# Fitting a minibinder to a PTS transporter subunit

A phenylalanine in a loop, offering its flat, greasy ring to a partner, is the most distinctive residue of this site on PTS sugar transporter subunit IIA from Clostridium. The binder is an 89-residue miniprotein. Every structure and outcome here is computed, and none comes from a measurement.

Target sequence: MNNNIGFLLLGHGSFASGVKSALDILKIENENLELVDFHYSNSINELDKKIDNALLRVSEYNYVIILCDLFGGTPFNRIMMSIIDNQERYNVLCGINLPIVIEALIKYKDFSTASELVNHLKGIFNNTLVDGIQ

Starting binder: MKKFKTAQELLDALNKGVTTPEGQTVEFGPDAPNITKEQFLEDLLFTFWLFNKILEEAGKEPQYNPEDVTDEILDEMLEAYLEKMKEKQ

Computed backbone of the complex, before any changes:
Amino acid sequence: MNNNIGFLLLGHGSFASGVKSALDILKIENENLELVDFHYSNSINELDKKIDNALLRVSEYNYVIILCDLFGGTPFNRIMMSIIDNQERYNVLCGINLPIVIEALIKYKDFSTASELVNHLKGIFNNTLVDGIQ
Amino acid sequence: MKKFKTAQELLDALNKGVTTPEGQTVEFGPDAPNITKEQFLEDLLFTFWLFNKILEEAGKEPQYNPEDVTDEILDEMLEAYLEKMKEKQ
């Protein structure tokens, strides 16, 4: 396992675990991927605790890319508050989809820094939404 | 120049949101019905920071000043938020 880049996926409801479920069916290795689901029944204190625990589990990586379902949502806001004093280690991408997560997990070893990987992912994003009927 | 003197003025601005240079509009709205006043303030002040950062990236002056948020304005904003969340149930 490459210890340079780790991933933390956050979302509303079962977004994070749902993406993981899809990765597992597709047999995409994801040992460096941690998850946080924010369910309707969770308090913000419970969310903060989940975020703190997830950040501990990715503490071994030099860089961490945080993947959020929604820019400006509560999971995004809470994790941004938690990492704001250590920004050099973190990058945050919001509005992600399954193809972006797959690309990140397949290609991260090709990049020296999280910023380079993030730029790559942003560059391919428009190719991930495909009109299936011509 | 733009000073927010009432909770409604601030809510109107936050609901209009800010637009990134890439064209994404970001609005204020915590997603948790059990938010405390302290947590709501945390989200609000973070949103001010985020919106000002987006404005700066678009070449605009910051518009959201934490000093405009008095206890009275915060209470009124929280009350409006909690009422809105009740109506969604």

Each mutant is built from the incumbent, the best design so far, and compared with it.

## 1. P30V/D31V/I35E

Is the binder predicted to be worse after P30V/D31V/I35E than the starting design?

Result: Yes, far worse. No reliable complex emerges. Originally, binder D31 hydrogen-bonds to target H12 and T74, binder P30 grazes that threonine, and binder I35 rests against target I44. Removing a polar anchor and placing a charge beside a hydrophobic residue could both be costly.

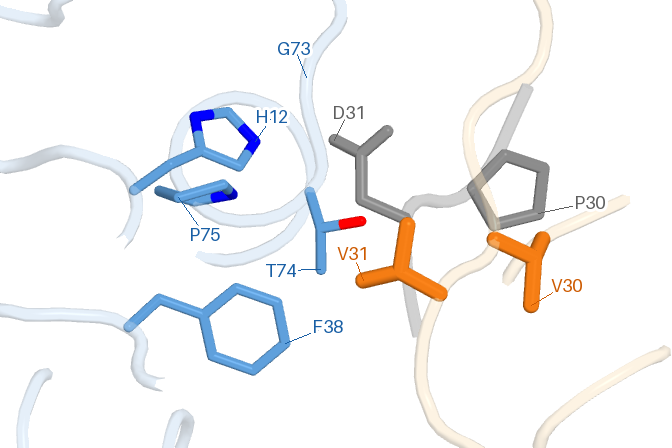
D31V and P30V, with old side chains gray, new ones orange, and target H12, F38 and T74 blue. Only one of the repeated predictions is pictured each time, with dashes for its possible hydrogen bonds; the text goes by what most predictions agree on, which may be fewer bonds.

## 2. P33Y/N34R/Q39E

Is P33Y/N34R/Q39E favourable or unfavourable for predicted binding?

Result: Favourable, and this mutant becomes the incumbent. Binder Y33 lies against target Y40, which proline only brushed. Binder N34 had no steady partner, but the long, positive arginine forms a salt bridge with target E46, touches S43 and hydrogen-bonds to the S41 backbone, while its own backbone bonds to that of I44. Binder E39 keeps touching target I44 but loses glutamine's bond to N45. The loop contacts plausibly drive the gain, though no edit is isolated.

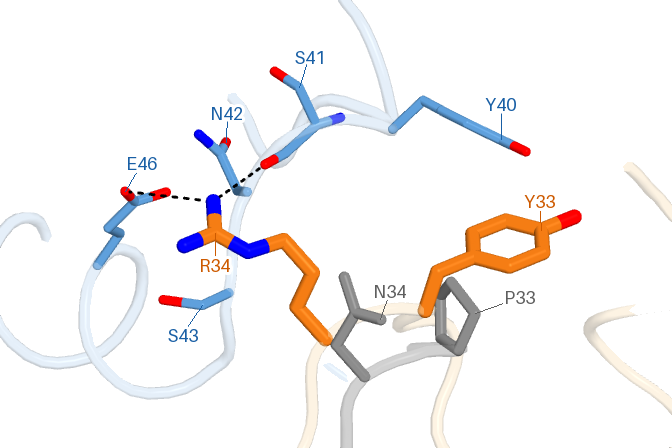
N34R and P33Y beside target Y40, S41, S43 and E46.

## 3. E39Q/L50I

Would E39Q/L50I be a step backward for this binder?

Result: Yes, predicted binding worsens sharply, and the binder's placement becomes uncertain. In the incumbent, E39 meets target I44 and L50 meets target F71. The starting binder tolerates Q39, so suspicion falls on isoleucine, whose branch near the backbone may fit the ring poorly.

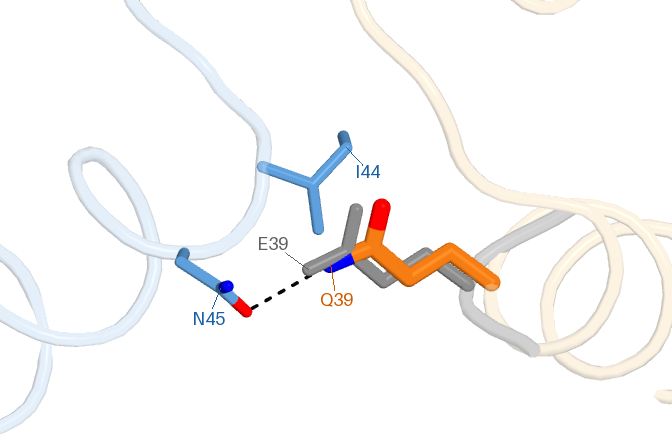
E39Q beside target I44 and N45.

## 4. Y33I/R34W/E39W

Does Y33I/R34W/E39W make a worse binder than the incumbent?

Result: Yes, it is predicted to bind far worse, with no dependable docking. Binder Y33 and E39 lay against target Y40 and I44, and binder R34 paired with target E46. Tryptophan cannot supply that charge, and the bulky new rings may crowd the interface.

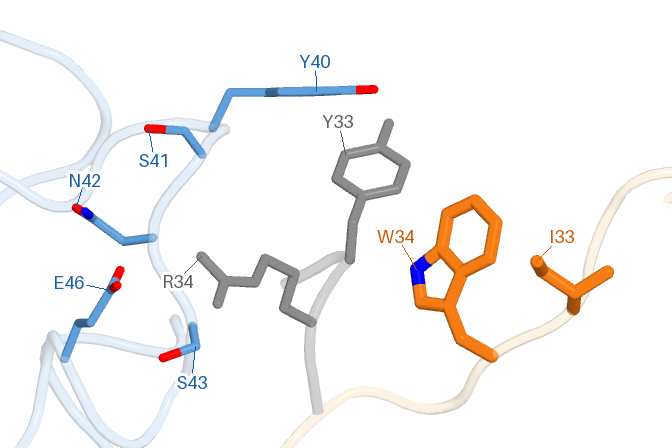
R34W and Y33I laid onto the earlier pose, near target Y40, S43 and E46.

## 5. E42Y/F46M/T47V

Is E42Y/F46M/T47V favourable or unfavourable for modelled binding?

Result: Strongly unfavourable. The complex is too uncertain to read. The edits remove binder E42's salt bridge to target R78 and the binder F46 ring seated among target F76, N77, M80 and M81. Either loss probably matters more than changing binder T47, which only skims target N77.

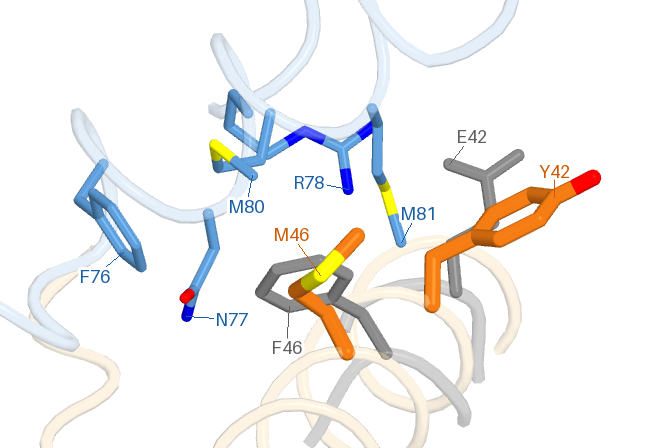
F46M and E42Y with target F76, N77, R78, M80 and M81.

## 6. D43Q

Would D43Q set this binder back?

Result: No, it is a predicted step forward, and it is kept. Binder D43 formed a salt bridge with target R78. Glutamine instead hydrogen-bonds to target T74 and leans on R78 and M81. Binder R34 also gains contact with target N42, while binder D31 loses a backbone bond to target T74 and binder A32 eases off target I44. With binder E42 already pairing with the arginine, reach may be worth more here than another charge.

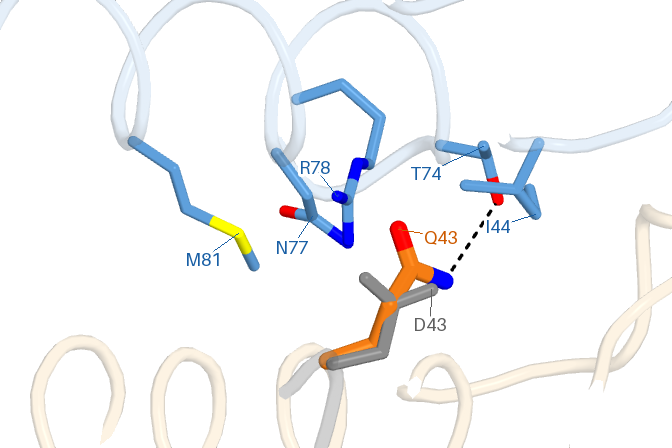
D43Q among target T74, R78 and M81.

## 7. I35M

Is the binder expected to be worse after I35M than the incumbent?

Result: Yes, much worse. Methionine still touches target I44, but binder R34 loses its backbone bond to that residue and its contact with target N42. Binder A32 shifts from target F38 to I44, and binder D31 regains its backbone bond to target T74. Compact, branched isoleucine may hold the loop in a way flexible methionine cannot.

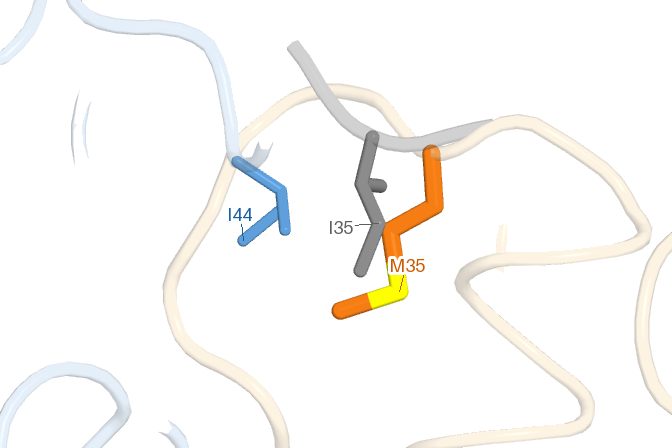
I35M against target I44.

## 8. T20F

Is T20F favourable or unfavourable for computed binding?

Result: Neither; it looks neutral, and the incumbent stays. Binder T20 hardly reaches target F71, whereas phenylalanine settles against it. Other binder side chains already cover that ring, which may leave little to gain.

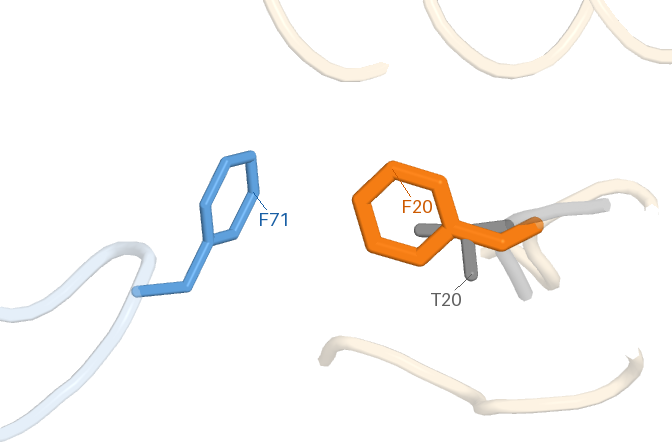
T20F next to target F71.

## 9. A32V/I35A/E42D

Would A32V/I35A/E42D be a step backward?

Result: Yes, predicted binding falls steeply, leaving no trustworthy arrangement. Binder A32, I35 and E42 engaged target F38, I44 and R78 respectively. Valine may crowd the loop, alanine may leave a gap, and the shorter aspartate may struggle to reach its partner.

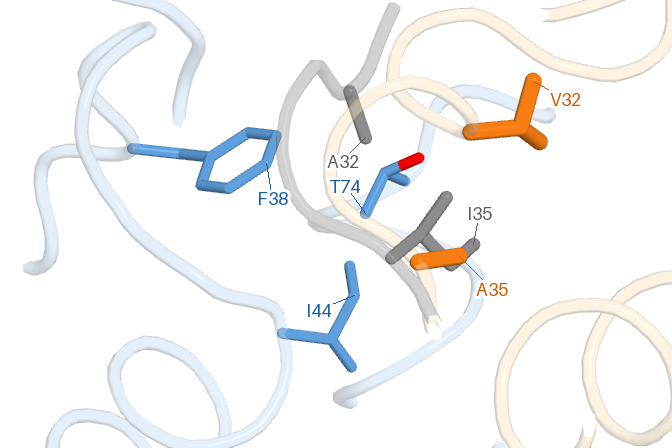
A32V and I35A laid onto the earlier pose, with target F38, I44 and T74.

## 10. K16E/Q63K/Y64F

Does K16E/Q63K/Y64F leave the binder worse than the incumbent?

Result: No, it is predicted to bind better, and all three edits carry forward. None of these positions steadily touches the target before or after, and binder Q43 stops leaning on target R78 and M81. The contacts do not explain the gain.

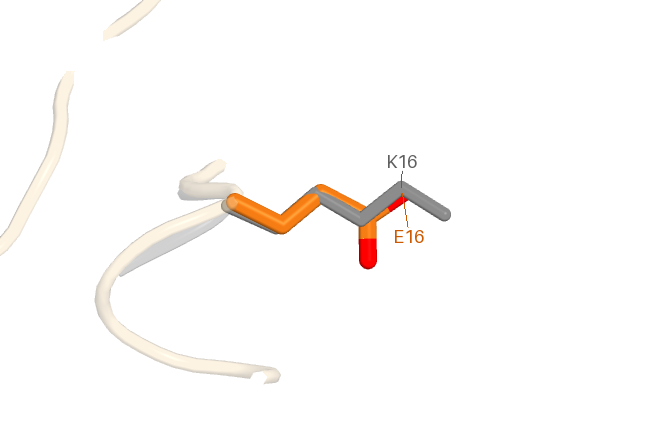
K16E, with no target residue close enough to draw.

## 11. P30Y/F48I

Is P30Y/F48I favourable or unfavourable for predicted binding?

Result: Favourable, giving a new incumbent. Neither position holds a lasting target contact in either form. Elsewhere, hydrogen bonds appear from binder E39, Q43 and Q89 to the target's N45 backbone, R78 and Y40 respectively, while binder A32 loosens from target F38. The edits may act indirectly, adjusting how the binder sits.

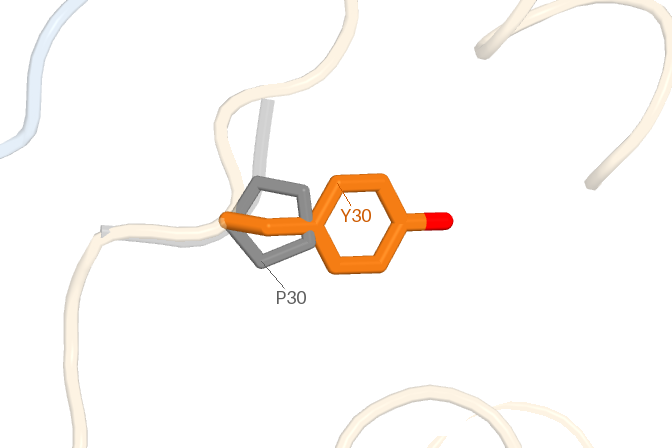
P30Y, with no target residue near enough to show.

## 12. A32Y/R34H/I35Y

Would A32Y/R34H/I35Y move this binder backward?

Result: Yes, modelled binding worsens greatly. Binder Y32 gains real contact with target F38, S43 and I44, including a hydrogen bond to the I44 backbone. But binder H34 trades arginine's whole network for a bond to the target Y40 backbone, and binder Y35 leaves target I44 to graze T74. Binder Q43 also loses its hydrogen bonds. The added bulk seems to displace more useful interactions.

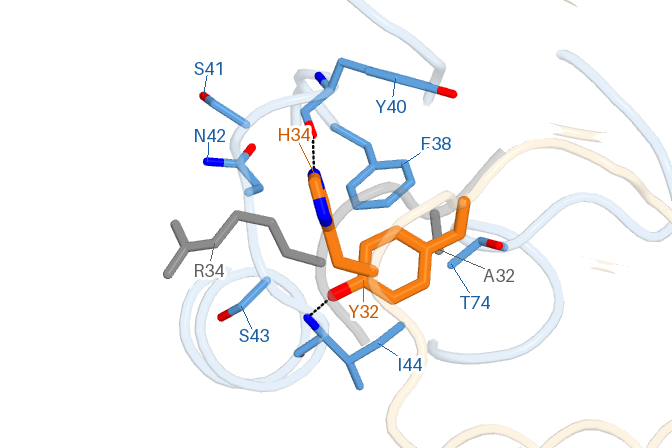
R34H and A32Y with target F38, Y40, S43 and I44.

## 13. V26M

Is the binder worse after V26M than the incumbent?

Result: Yes, it is predicted to bind worse. Valine touches only target F71, while methionine also reaches G72 and F76. However, binder F46 loses target F76, and binder E39 and Q43 lose their hydrogen bonds to target N45 and R78. The longer side chain may nudge the binder's helix out of position.

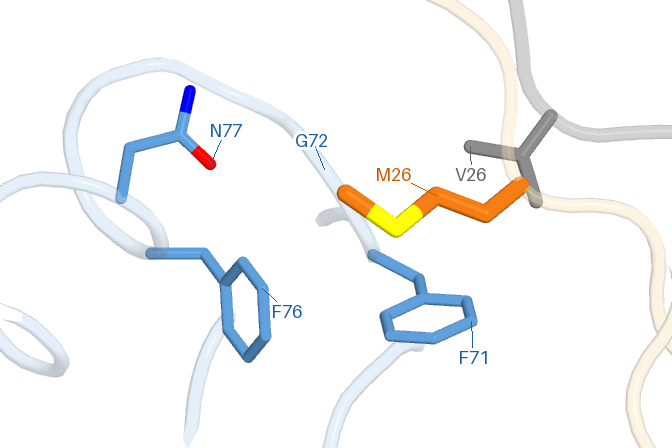
V26M near target F71, G72 and F76.

## 14. D31Y/Y33V/E42P

Is D31Y/Y33V/E42P favourable or unfavourable for expected binding?

Result: Very unfavourable, with no credible binding mode. The binder gives up the side chains that bond to target H12 and T74, cover Y40 and pair with R78. Proline may also distort the helix that carries binder position 42.

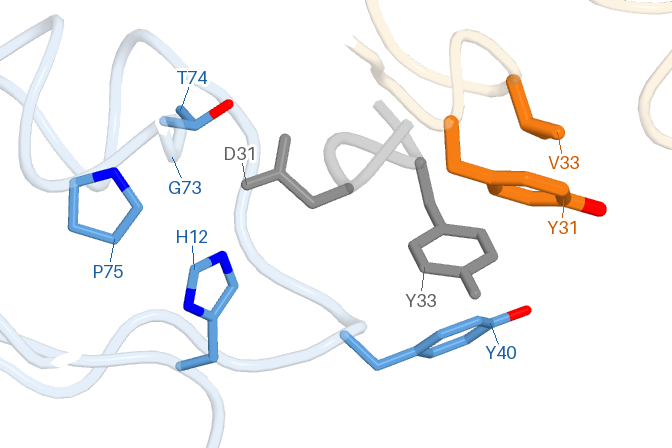
D31Y and Y33V laid onto the earlier pose, beside target H12, Y40 and T74.

## 15. Y33P

Would Y33P be a step backward?

Result: Yes, predicted binding worsens. Proline still touches target Y40, but binder R34 loses its salt bridge to target E46 and its backbone bond to I44. Binder E39 also releases the target N45 backbone. This lone reversion suggests that tyrosine helps partly by letting the neighbouring arginine sit well.

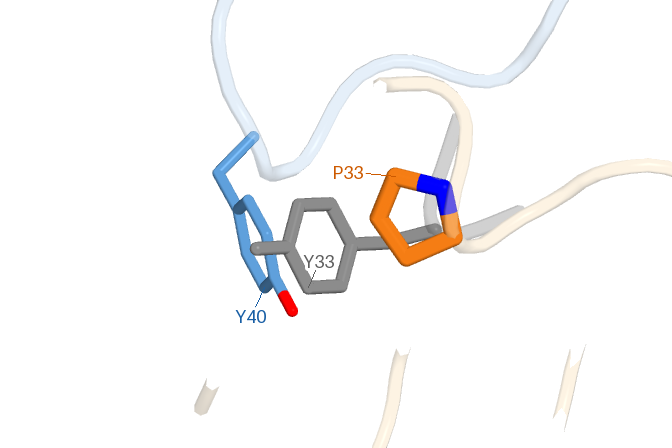
Y33P beside target Y40.

## 16. D31T/R34E/F46Q

Is D31T/R34E/F46Q predicted to bind worse than the incumbent?

Result: Yes, by a wide margin, and its position on the target is unresolved. Threonine may not reproduce binder D31's bonds to target H12 and T74. Binder E34 would face the like charge of target E46, and polar binder Q46 would meet the greasy patch around target F76.

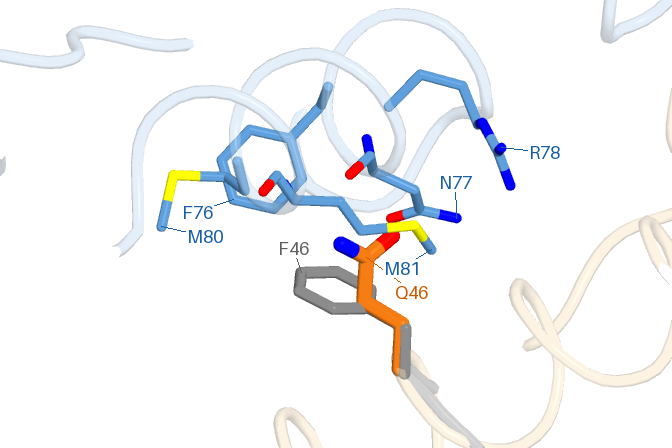
F46Q laid onto the earlier pose, among target F76, N77, M80 and M81.

## 17. Y33F/Q43M

Is Y33F/Q43M favourable or unfavourable for computed binding?

Result: Unfavourable. Lacking tyrosine's hydroxyl, binder F33 only brushes target Y40. Binder M43 lies against target T74 and R78 without glutamine's hydrogen bonds, and binder E39 loses its bond to target N45. Both edits remove polar groups, and either could be responsible.

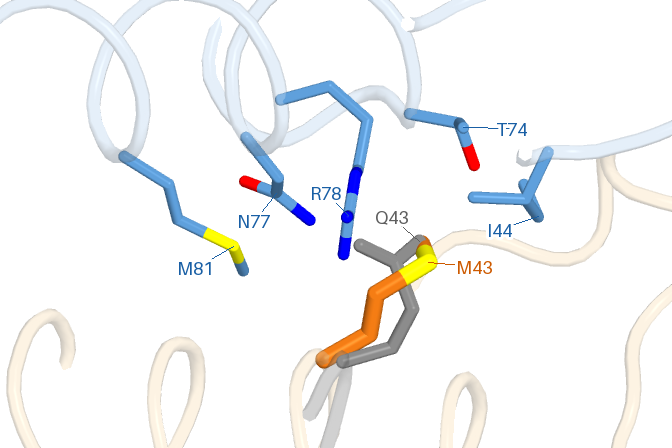
Q43M with target T74, R78 and M81.

## 18. D31A/Y33K/E42H

Would D31A/Y33K/E42H set the binder back?

Result: Yes, predicted binding drops heavily, and no convincing complex forms. Alanine's side chain cannot hydrogen-bond to target H12 or T74, lysine offers target Y40 no ring, and histidine lacks the negative charge that suits target R78. Their separate costs are unknown.

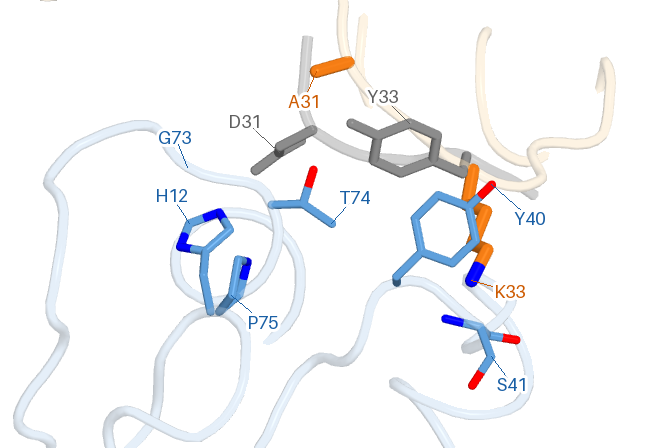
D31A and Y33K laid onto the earlier pose, near target H12, Y40 and T74.

## 19. E39A/Q43D/L50I

Is the binder worse after E39A/Q43D/L50I than the incumbent?

Result: Yes, far worse in prediction, and it cannot be placed reliably. Binder E39 engaged target I44 and N45, binder Q43 bonded to target T74 and R78, and binder L50 touched target F71 and F76. Earlier binders dock with D43, so that edit alone seems an unlikely cause. L50I also appears in mutant 3, but is never tested alone.

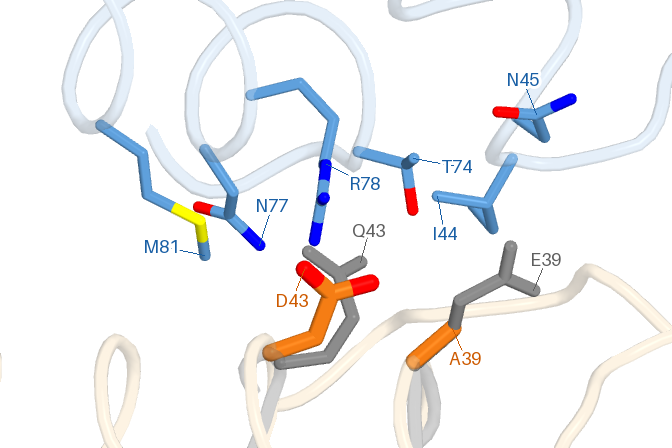
Q43D and E39A laid onto the earlier pose, with target I44, N45, T74 and R78.

## What this target wants

The best design is mutant 11, predicted to bind far better than the start. It carries K16E/P30Y/P33Y/N34R/Q39E/D43Q/F48I/Q63K/Y64F.

Final binder: MKKFKTAQELLDALNEGVTTPEGQTVEFGYDAYRITKEEFLEQLLFTIWLFNKILEEAGKEPKFNPEDVTDEILDEMLEAYLEKMKEKQ

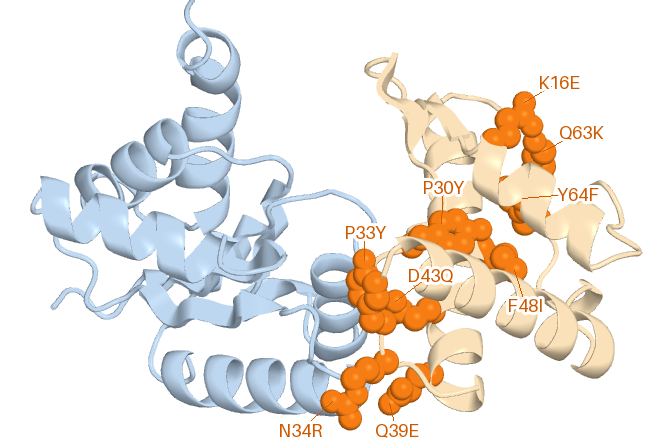
The final complex, with the target pale blue, the binder pale orange and side chains changed from the start as orange spheres.

In the binder's loop, the predictions favour aspartate at 31 for target H12 and T74, tyrosine at 33 for target Y40, arginine at 34 for target E46 and the nearby backbone, and isoleucine at 35 for target I44.

Along the binder's helix, they favour glutamates at 39 and 42, facing target N45 and R78, and a hydrogen-bonding glutamine at 43 between target T74 and R78. Hydrophobic residues complete the interface: binder F46 sits against target F76, M80 and M81, and binder V26, L50 and I54 surround target F71. Single edits support the choices at binder positions 26, 33, 35 and 43, while the rest are inferred from contacts and combined edits.

The predictions discourage methionine at binder 26 or 35, proline at 33, crowding the loop around target I44, and stripping away the polar anchors. An added contact is worth little if it unseats those already in place.